# Mutating a nanobody against an Actinoplanes anti-sigma factor antagonist

The target was an anti-sigma factor antagonist from Actinoplanes.

Target sequence: MIELSAGPAGVTRVSVTGEIDMDSSDELAAALRDAAERAGTRTVVVDFAGVTFCDSSGIRVLDEAYALTARRRIALQLVRVQPQVRRVLEIVGMTALLTHA

Starting nanobody, numbered sequentially along the chain: EVQLLESGGGLVQAGDSLRLSCAASGRTLNDYHVGWFRQAPGKEREFVAAIRWSGNIRYYADSVKGRFTISRDNAKNTVYLQMNSLKPEDTAIYYCAAVDVRNGGPMYYPSDVDYWGQGTQVTVSS

The predicted pose of the binder on its target:
């Protein structure tokens, strides 16, 4: 389950719930693209409070989203990352996304 | 071609809840992103909420996040907008909107919409 909302000051929020794996990662990719393509977006804040698991397919989606947002001069941030998911992201070197987690 | 018919509008008091329905005919909603826009007197039509064809991605205007919930029942060919904690500023005509998944992306602006319903009035008194 993914919910997007427009916030003030050019923030688009993406709230994600459930497991991110090969069956769900395409939807996460679509949601992050939609957020980055919304007119006026300067920052995409992805709320991971409901994300209990994230495998290599989810990591690839996040890496591609980071590249996409960087090309558009949009900041991409993860917040409220659960410890087990945070550990995986740190191991693979995605600390730039975790500045505000 | 899909035809959209809204229902469930009415007059309520602040703090009340309403559920709007958008029933589709002519085509199944399986191939559409569906959403709601609203227009208050003297204002432009504004985005409220949308749901992708799969039901797994939902979009909300910041002003309604946490109070409104969009859902779809493809077996009934219907989309719902549950509106809780209604405020006088929610007073508007609410329009169901659809975008063919093959023709469009996210539904943020009236110009993105392929098909409109006729609208249903929601009035929230204080």
């Amino acid at each position: 389950m993914i919910e997007l909302s427009a916030g003030p000051a050019g923030v688009t929020r993406v709230s994600v719930t459930g497991e991110i794996d090969m069956d769900s990662s395409d939807e996460l990719a679509a949601a992050l693209r939609d957020a980055a393509e919304r007119a006026g977006t300067r920052t995409v804040v992805v709320d991971f409070a409901g994300v209990t698991f994230c495998d290599s397919s989810g990591i690839r989606v996040l890496d591609e989203a980071y590249a996409l947002t960087a090309r558009r001069r949009i900041a991409l941030q993860l917040v409220r990352v659960q410890p087990q998911v945070r550990r995986v992201l740190e191991i693979v070197g995605m600390t730039a996304l975790l500045t505000h987690a | 071609e899909v035809q959209l018919l809204e229902s469930g509008g009415g007059l309520v008091q602040a703090g009340d809840s309403l559920r709007l329905s958008c029933a589709a005919s002519g085509r199944t909603l399986n191939d559409y992103h569906v959403g709601w826009f609203r227009q208050a007197p003297g204002k432009e039509r504004e985005f409220v909420a949308a749901i992708r064809w799969s039901g797994n991605i939902r979009y909300y205007a910041d002003s309604v996040k946490g109070r409104f919930t969009i859902s779809r029942d493809n077996a009934k060919n219907t989309v719902y907008l549950q509106m809780n904690s209604l405020k006088p500023e929610d007073t508007a005509i609410y329009y169901c909107a659809a975008v063919d998944v093959r023709n469009g992306g996210p539904m943020y602006y009236p110009s993105d919409v392929d098909y409109w319903g006729q609208g249903t009035q929601v009035t929230v008194s204080s």

Structures and effects on binding were all evaluated in silico rather than measured.

## CDR3 and CDR2 along the target helix

The predicted affinity of the P106Y variant, set against the starting baseline, came out far behind. Pro106 in CDR3 had rested against Asp34 on the target helix, and with tyrosine there was no reliable placement of the binder. The larger ring may not have fitted, or the loop may have changed shape.

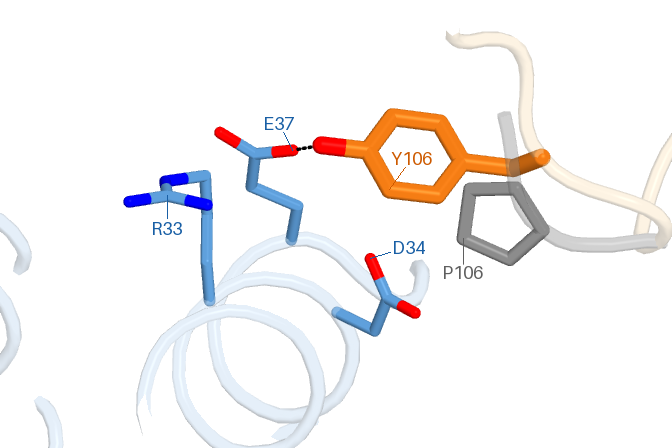
P106Y near target Arg33, Asp34 and Glu37, with the old side chain in gray, the new one in orange and target residues in blue. Only one of the repeated predictions is pictured each time, with dashes for its possible hydrogen bonds; a bond that most other predictions lack is treated as absent in the text.

The N56A variant was predicted to be a much weaker binder than the baseline. Asn56 in CDR2 had paired its backbone with that of target Ile2, while touching and hydrogen bonding to target Glu27. Alanine cannot make a side-chain hydrogen bond, which may have mattered here, but the complex was too uncertain to tell.

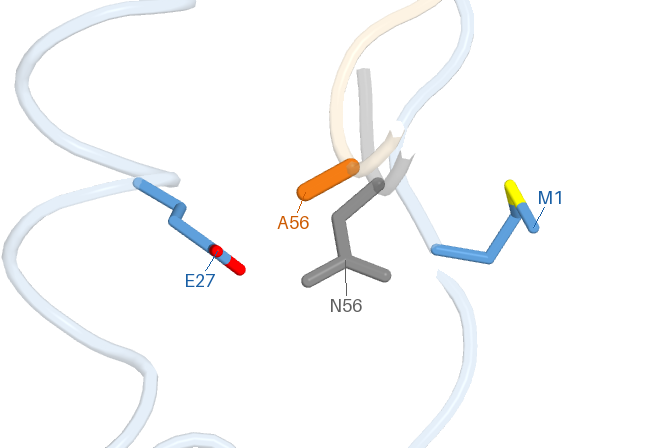
N56A with target Met1 and Glu27.

As for R52H/G55V/N56M/I57W, the nanobody ended up binding far worse in the model. These CDR2 mutations replaced the Arg52 that formed a salt bridge with target Asp34, removed the Asn56 amide, and put a bulky indole where Ile57 had fitted against target Ile2, Glu27 and Ala31. No convincing complex emerged, and no single mutation could be blamed.

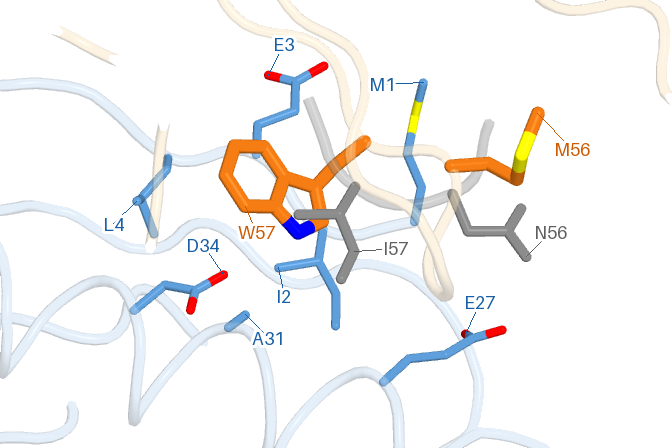
I57W and N56M with target Met1 to Leu4, Glu27, Ala31 and Asp34.

The computed affinity of the G55Y variant came out ahead of the baseline. Gly55 in CDR2 had made no lasting contact, whereas tyrosine lay across Asp26, Glu27 and Ala30 of the target helix. Binder Ser54 and Asn56 each gave up a hydrogen bond to Glu27, and Asn56 lost its packing there too, so covering the helix with a ring apparently outweighed those losses. G55Y was carried forward.

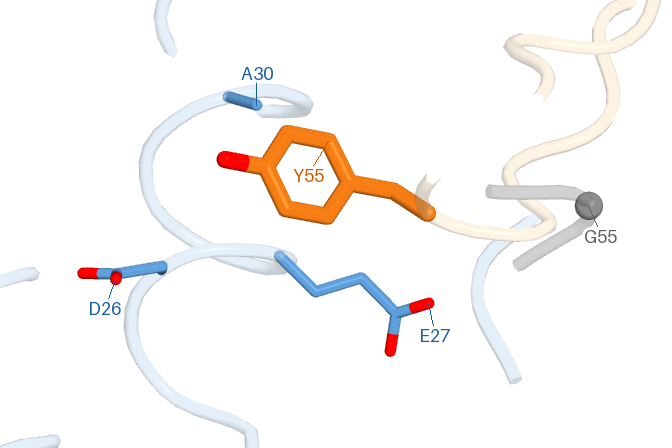
G55Y with target Asp26, Glu27 and Ala30, the old binder superimposed on the new pose.

## Around target Asp34

The P106V variant was a weaker predicted binder than this new baseline. Proline's contact with target Asp34 gave way to a valine that only grazed target Glu37. Valine is similar in size but lacks the ring that restrains the backbone, so the loop may have sat differently.

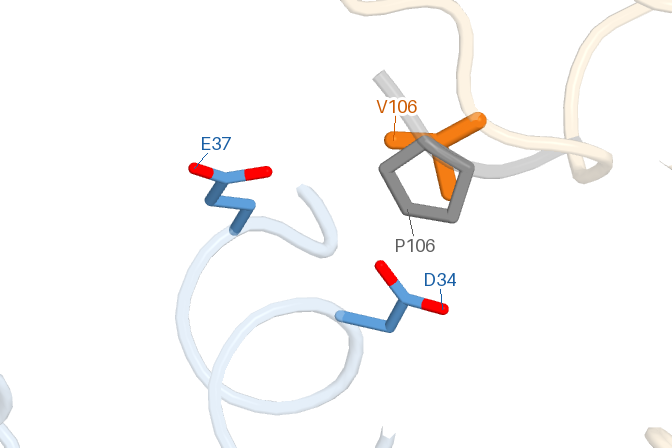
P106V with target Asp34 and Glu37.

With H33Y, the nanobody was predicted to bind better. His33 in CDR1 had hardly reached target Asp34, while tyrosine both leaned on it and hydrogen bonded to it. The longer side chain probably brought a hydroxyl donor within range of the carboxylate. The baseline now carried H33Y/G55Y.

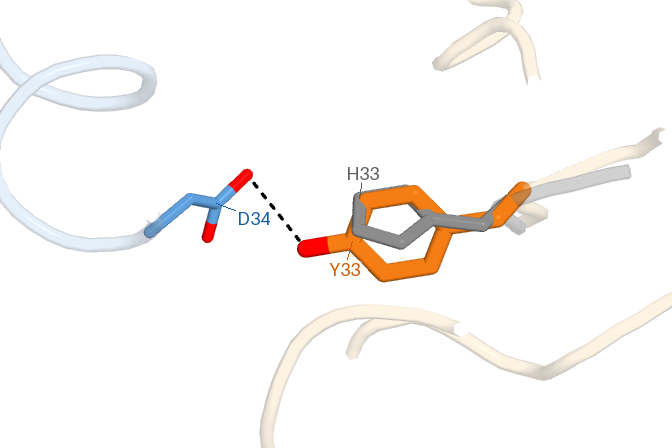
H33Y with target Asp34.

## The target's N-terminal strand, helix and adjoining loop

For Y55F/N56T/Y59E/Y108N, modelled affinity fell far behind the baseline, and the binding mode became uncertain. Tyr59 in CDR2 had touched target Leu4 and hydrogen bonded to target Asp34, so glutamate could have set one negative charge beside another. The design also removed the CDR3 Tyr108 ring from target Arg38 and altered two residues facing target Glu27, leaving the causes entangled.

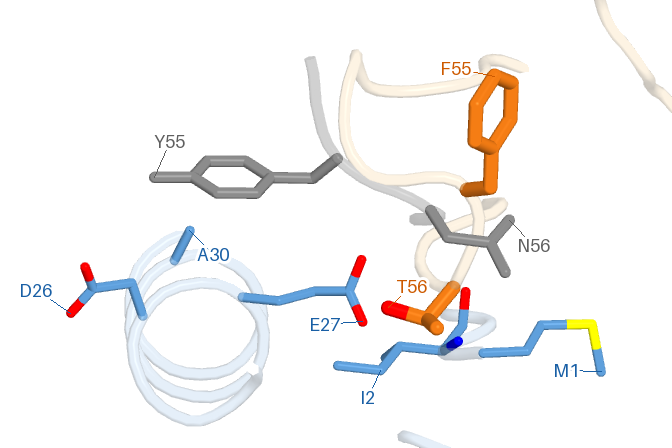
Y55F and N56T with target Met1, Ile2, Asp26, Glu27 and Ala30, the variant superimposed on the earlier pose.

The Y55S/R58K/Y59M/Y108R variant was expected to be a much weaker binder than the baseline. In CDR2, Lys58 kept the backbone pairing with target Ile2 and Leu4, and Met59 still touched Leu4 but lost target Asp34. Ser55 only brushed target Glu27, Arg108 let go of target Arg38, and binder Ile57 lost target Ile2. Removing three tyrosines together plausibly stripped away too much contact surface.

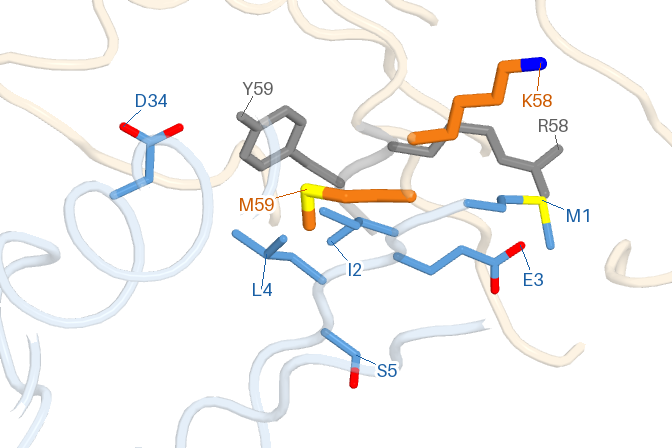
R58K and Y59M with target Met1 to Ser5 and Asp34.

As for R102K, the nanobody was predicted to bind about as well as before, and the baseline stayed. Neither residue at this CDR3 position held on to the target, and the charge was conserved. Elsewhere, framework Lys65 traded its salt bridge with target Glu3 for a hydrogen bond to target Ser5.

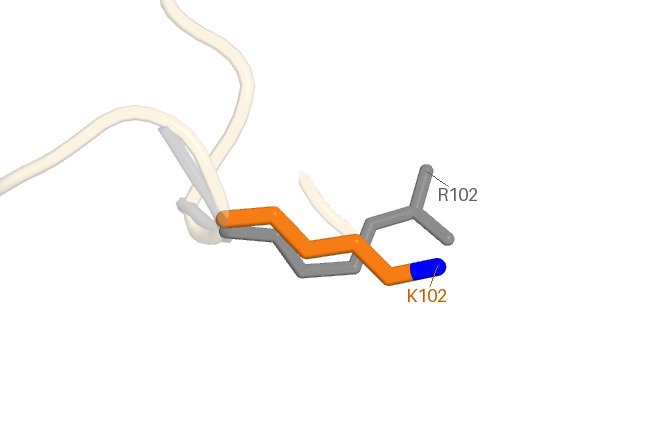
R102K, with no target residue close enough to draw.

The predicted affinity of I57V/P106G/Y108F/Y109W came out far below the baseline. Ile57 had spanned the target's strand and helix, while Pro106, Tyr108 and Tyr109 in CDR3 had met target Asp34, Arg38 and Ala39 respectively. The variant could not be placed reliably. Thinner packing and a looser loop were both possible causes, conservative though several of the mutations looked.

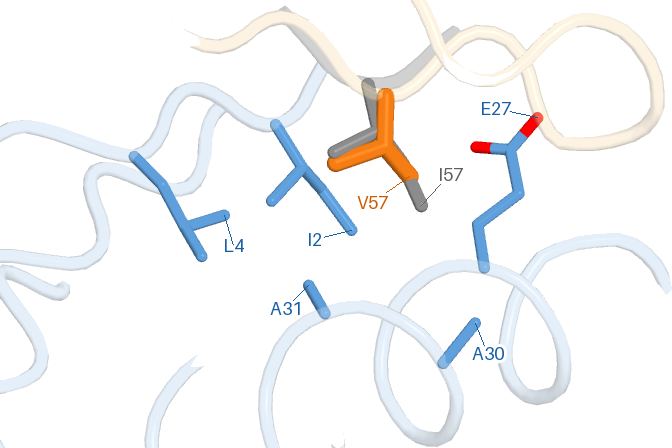
I57V with target Ile2, Leu4, Glu27, Ala30 and Ala31.

The P106V variant, this time made with Tyr33 present, was a far weaker binder than the baseline in the model. Proline's contact with target Asp34 disappeared again, and valine found no stable partner to make up for it.

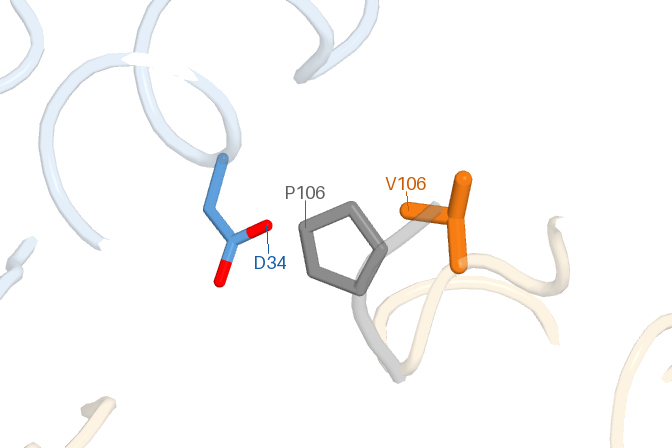
P106V with target Asp34.

## The rim of the interface

With S54R, predicted binding ended up about where it had been, and the mutation was not kept. Neither serine nor arginine at this CDR2 position engaged the target consistently, which probably explained the tolerance for a long, charged side chain. Framework Tyr60 lost its contact with target Glu3 at no evident cost.

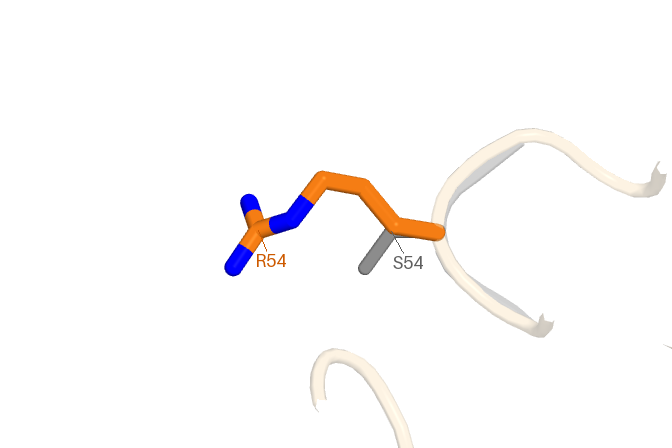
S54R, with no target residue near enough to show.

The computed affinity of the M107D variant trailed the baseline. Met107 in CDR3 had had no regular partner, whereas aspartate lay against target Arg38 and Ala39 and hydrogen bonded to the Ala39 backbone. Binder Pro106 also gained contacts with target Glu37 and Arg38. However, binder Tyr108 came off Arg38, and Lys65 again swapped its salt bridge for a hydrogen bond. Those losses, or the cost of desolvating a carboxylate, may have outweighed the gains.

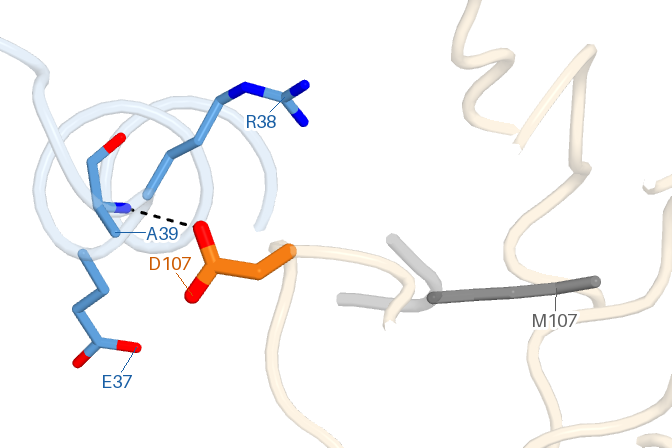
M107D with target Glu37, Arg38 and Ala39, the old binder superimposed on the new pose.

## The face of the target helix

The Y55G reversion was a much weaker predicted binder than the baseline. Where tyrosine had covered target Asp26, Glu27 and Ala30, glycine scarcely reached Glu27. The salt bridge from binder Arg52 to target Asp34 also went, suggesting that the ring helped seat the rest of CDR2.

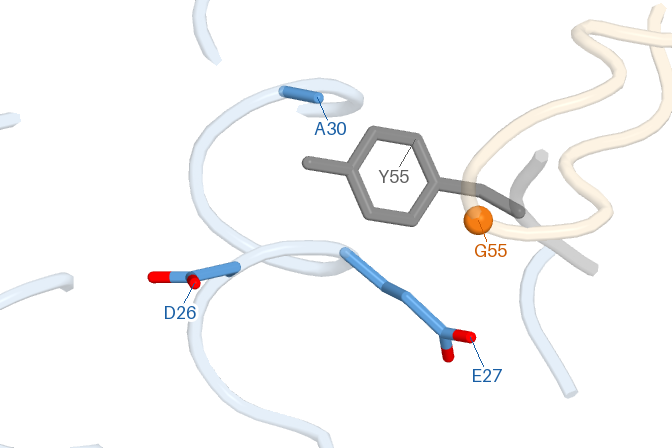
Y55G with target Asp26, Glu27 and Ala30.

As for Y33F/Y55L/I57P/P106G, modelled binding ended up far worse, with no dependable structure for the complex. Phe33 lacked the hydroxyl for bonding to target Asp34, and Leu55 lacked the ring that had covered the helix. Pro57 and Gly106 replaced packing residues and could have reshaped their loops. The individual effects could not be separated.

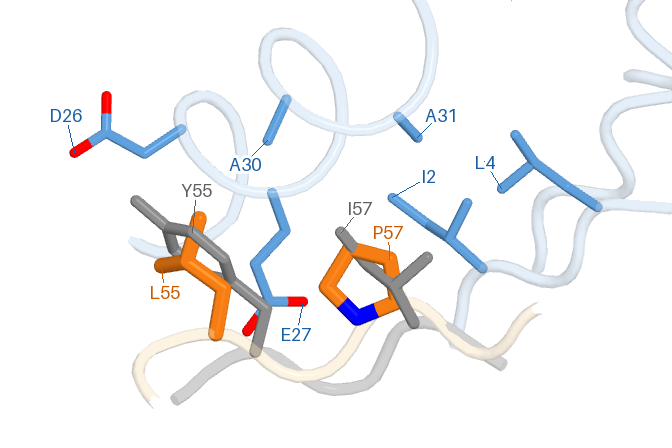
I57P and Y55L with target Ile2, Leu4, Asp26, Glu27, Ala30 and Ala31.

The predicted affinity of Y33K, set against the baseline, came out behind. Lysine formed a salt bridge with target Asp34, but tyrosine's hydrogen bond and packing were gone, and binder Pro106 lost Asp34 as well. A flexible positive charge was apparently worth less here than a ring bearing a donor.

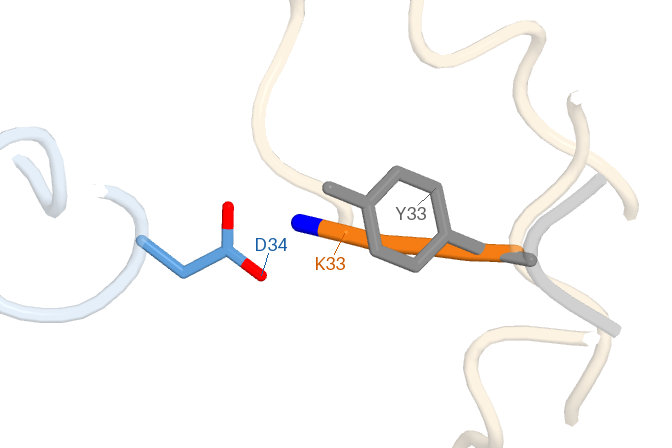
Y33K with target Asp34.

## The CDR2 turn and the CDR3 loop

The S54R/N56G/P106V/D112T variant was predicted to be a stronger binder than the baseline, and all four mutations were carried forward. Their own contacts did not explain this. Arg54, Val106 and Thr112 (also in CDR3) had no persistent partners, and Gly56 only skimmed target Ile2, giving up Asn56's hydrogen bonds to target Ile2 and Glu27.

The new contact came from unmutated binder Gly105, whose backbone hydrogen bonded to that of target Ala39, perhaps because CDR3 had settled differently. Alone, P106V had twice lowered predicted binding and S54R had been neutral, so context seemed to matter and no one mutation could take the credit.

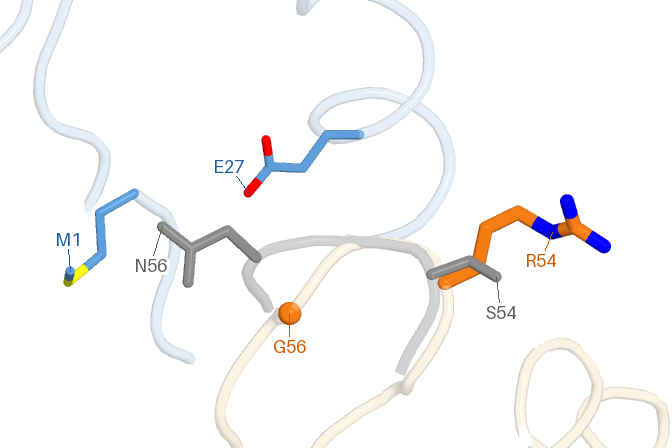
N56G and S54R with target Met1 and Glu27.

With Y55R, the nanobody ended up binding far worse than the new baseline in the model. Tyr55 had lain over target Asp26, Glu27 and Ala30, and arginine gave no trustworthy complex. Despite its two acids, this patch seemed to prefer an aromatic surface to a complementary charge.

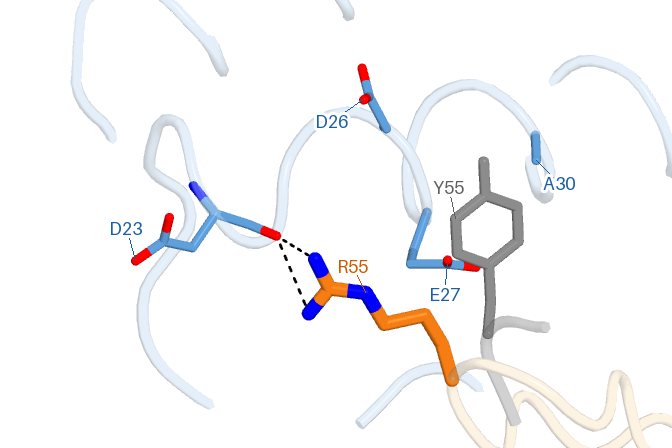
Y55R with target Asp23, Asp26, Glu27 and Ala30.

The expected affinity of the G105Y variant came out far behind the baseline. The backbone hydrogen bond to target Ala39 vanished, and tyrosine made no lasting contact in return. Glycine may have allowed a close approach or a backbone conformation that a large residue could not.

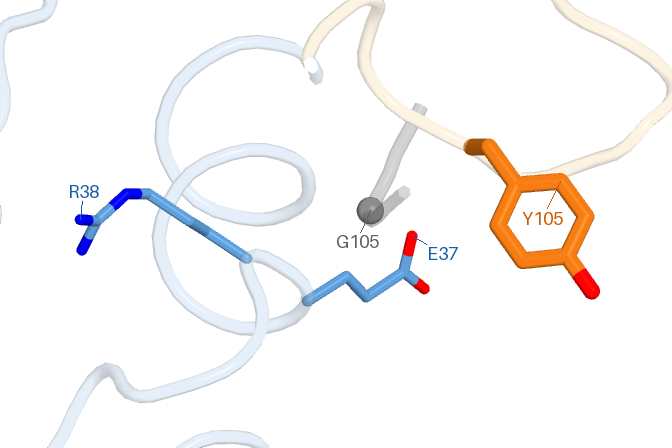
G105Y with target Glu37 and Arg38.

## The interface as a whole

The best design was H33Y/S54R/G55Y/N56G/P106V/D112T, with a confidently modelled interface and far better predicted binding than the start.

Its sequence: EVQLLESGGGLVQAGDSLRLSCAASGRTLNDYYVGWFRQAPGKEREFVAAIRWRYGIRYYADSVKGRFTISRDNAKNTVYLQMNSLKPEDTAIYYCAAVDVRNGGVMYYPSTVDYWGQGTQVTVSS

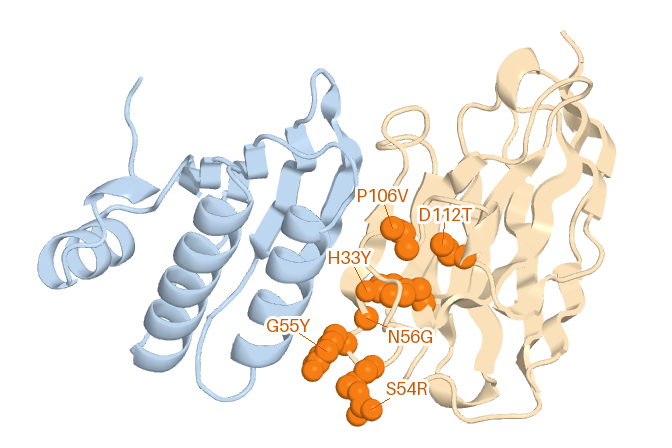
The final complex, with the target in pale blue, the binder in pale orange and side chains that differ from the start as orange spheres.

The predictions favored a binder that gripped three parts of the target. Along the N-terminal strand, the backbones of binder Arg58 and Tyr60 paired with target Ile2 and Leu4, while Arg58 and Lys65 supplied positive charges for target Glu3. On the helix, the preferred binder had tyrosine at 55 over target Asp26, Glu27 and Ala30, with hydrophobic Ile57 alongside. It surrounded target Asp34 with two aromatic donors, Tyr33 and Tyr59, and the charge of Arg52. At the following loop, binder Tyr108 and Tyr109 covered target Arg38 and Ala39, and Gly105 added a backbone bond. Single mutations supported the choices at 33, 55 and 105, while the rest were inferred from contacts and, for some, from combined mutations.

The predictions argued against trading the tyrosines at binder positions 33 and 55 for positive charges, even beside acidic target residues. They also disfavored removing the ring at 55, a bulky residue at 105 and aspartate at 107. Replacing Asn56 or Pro106 alone was unfavorable in each case tried, and changes there were favored only as part of S54R/N56G/P106V/D112T.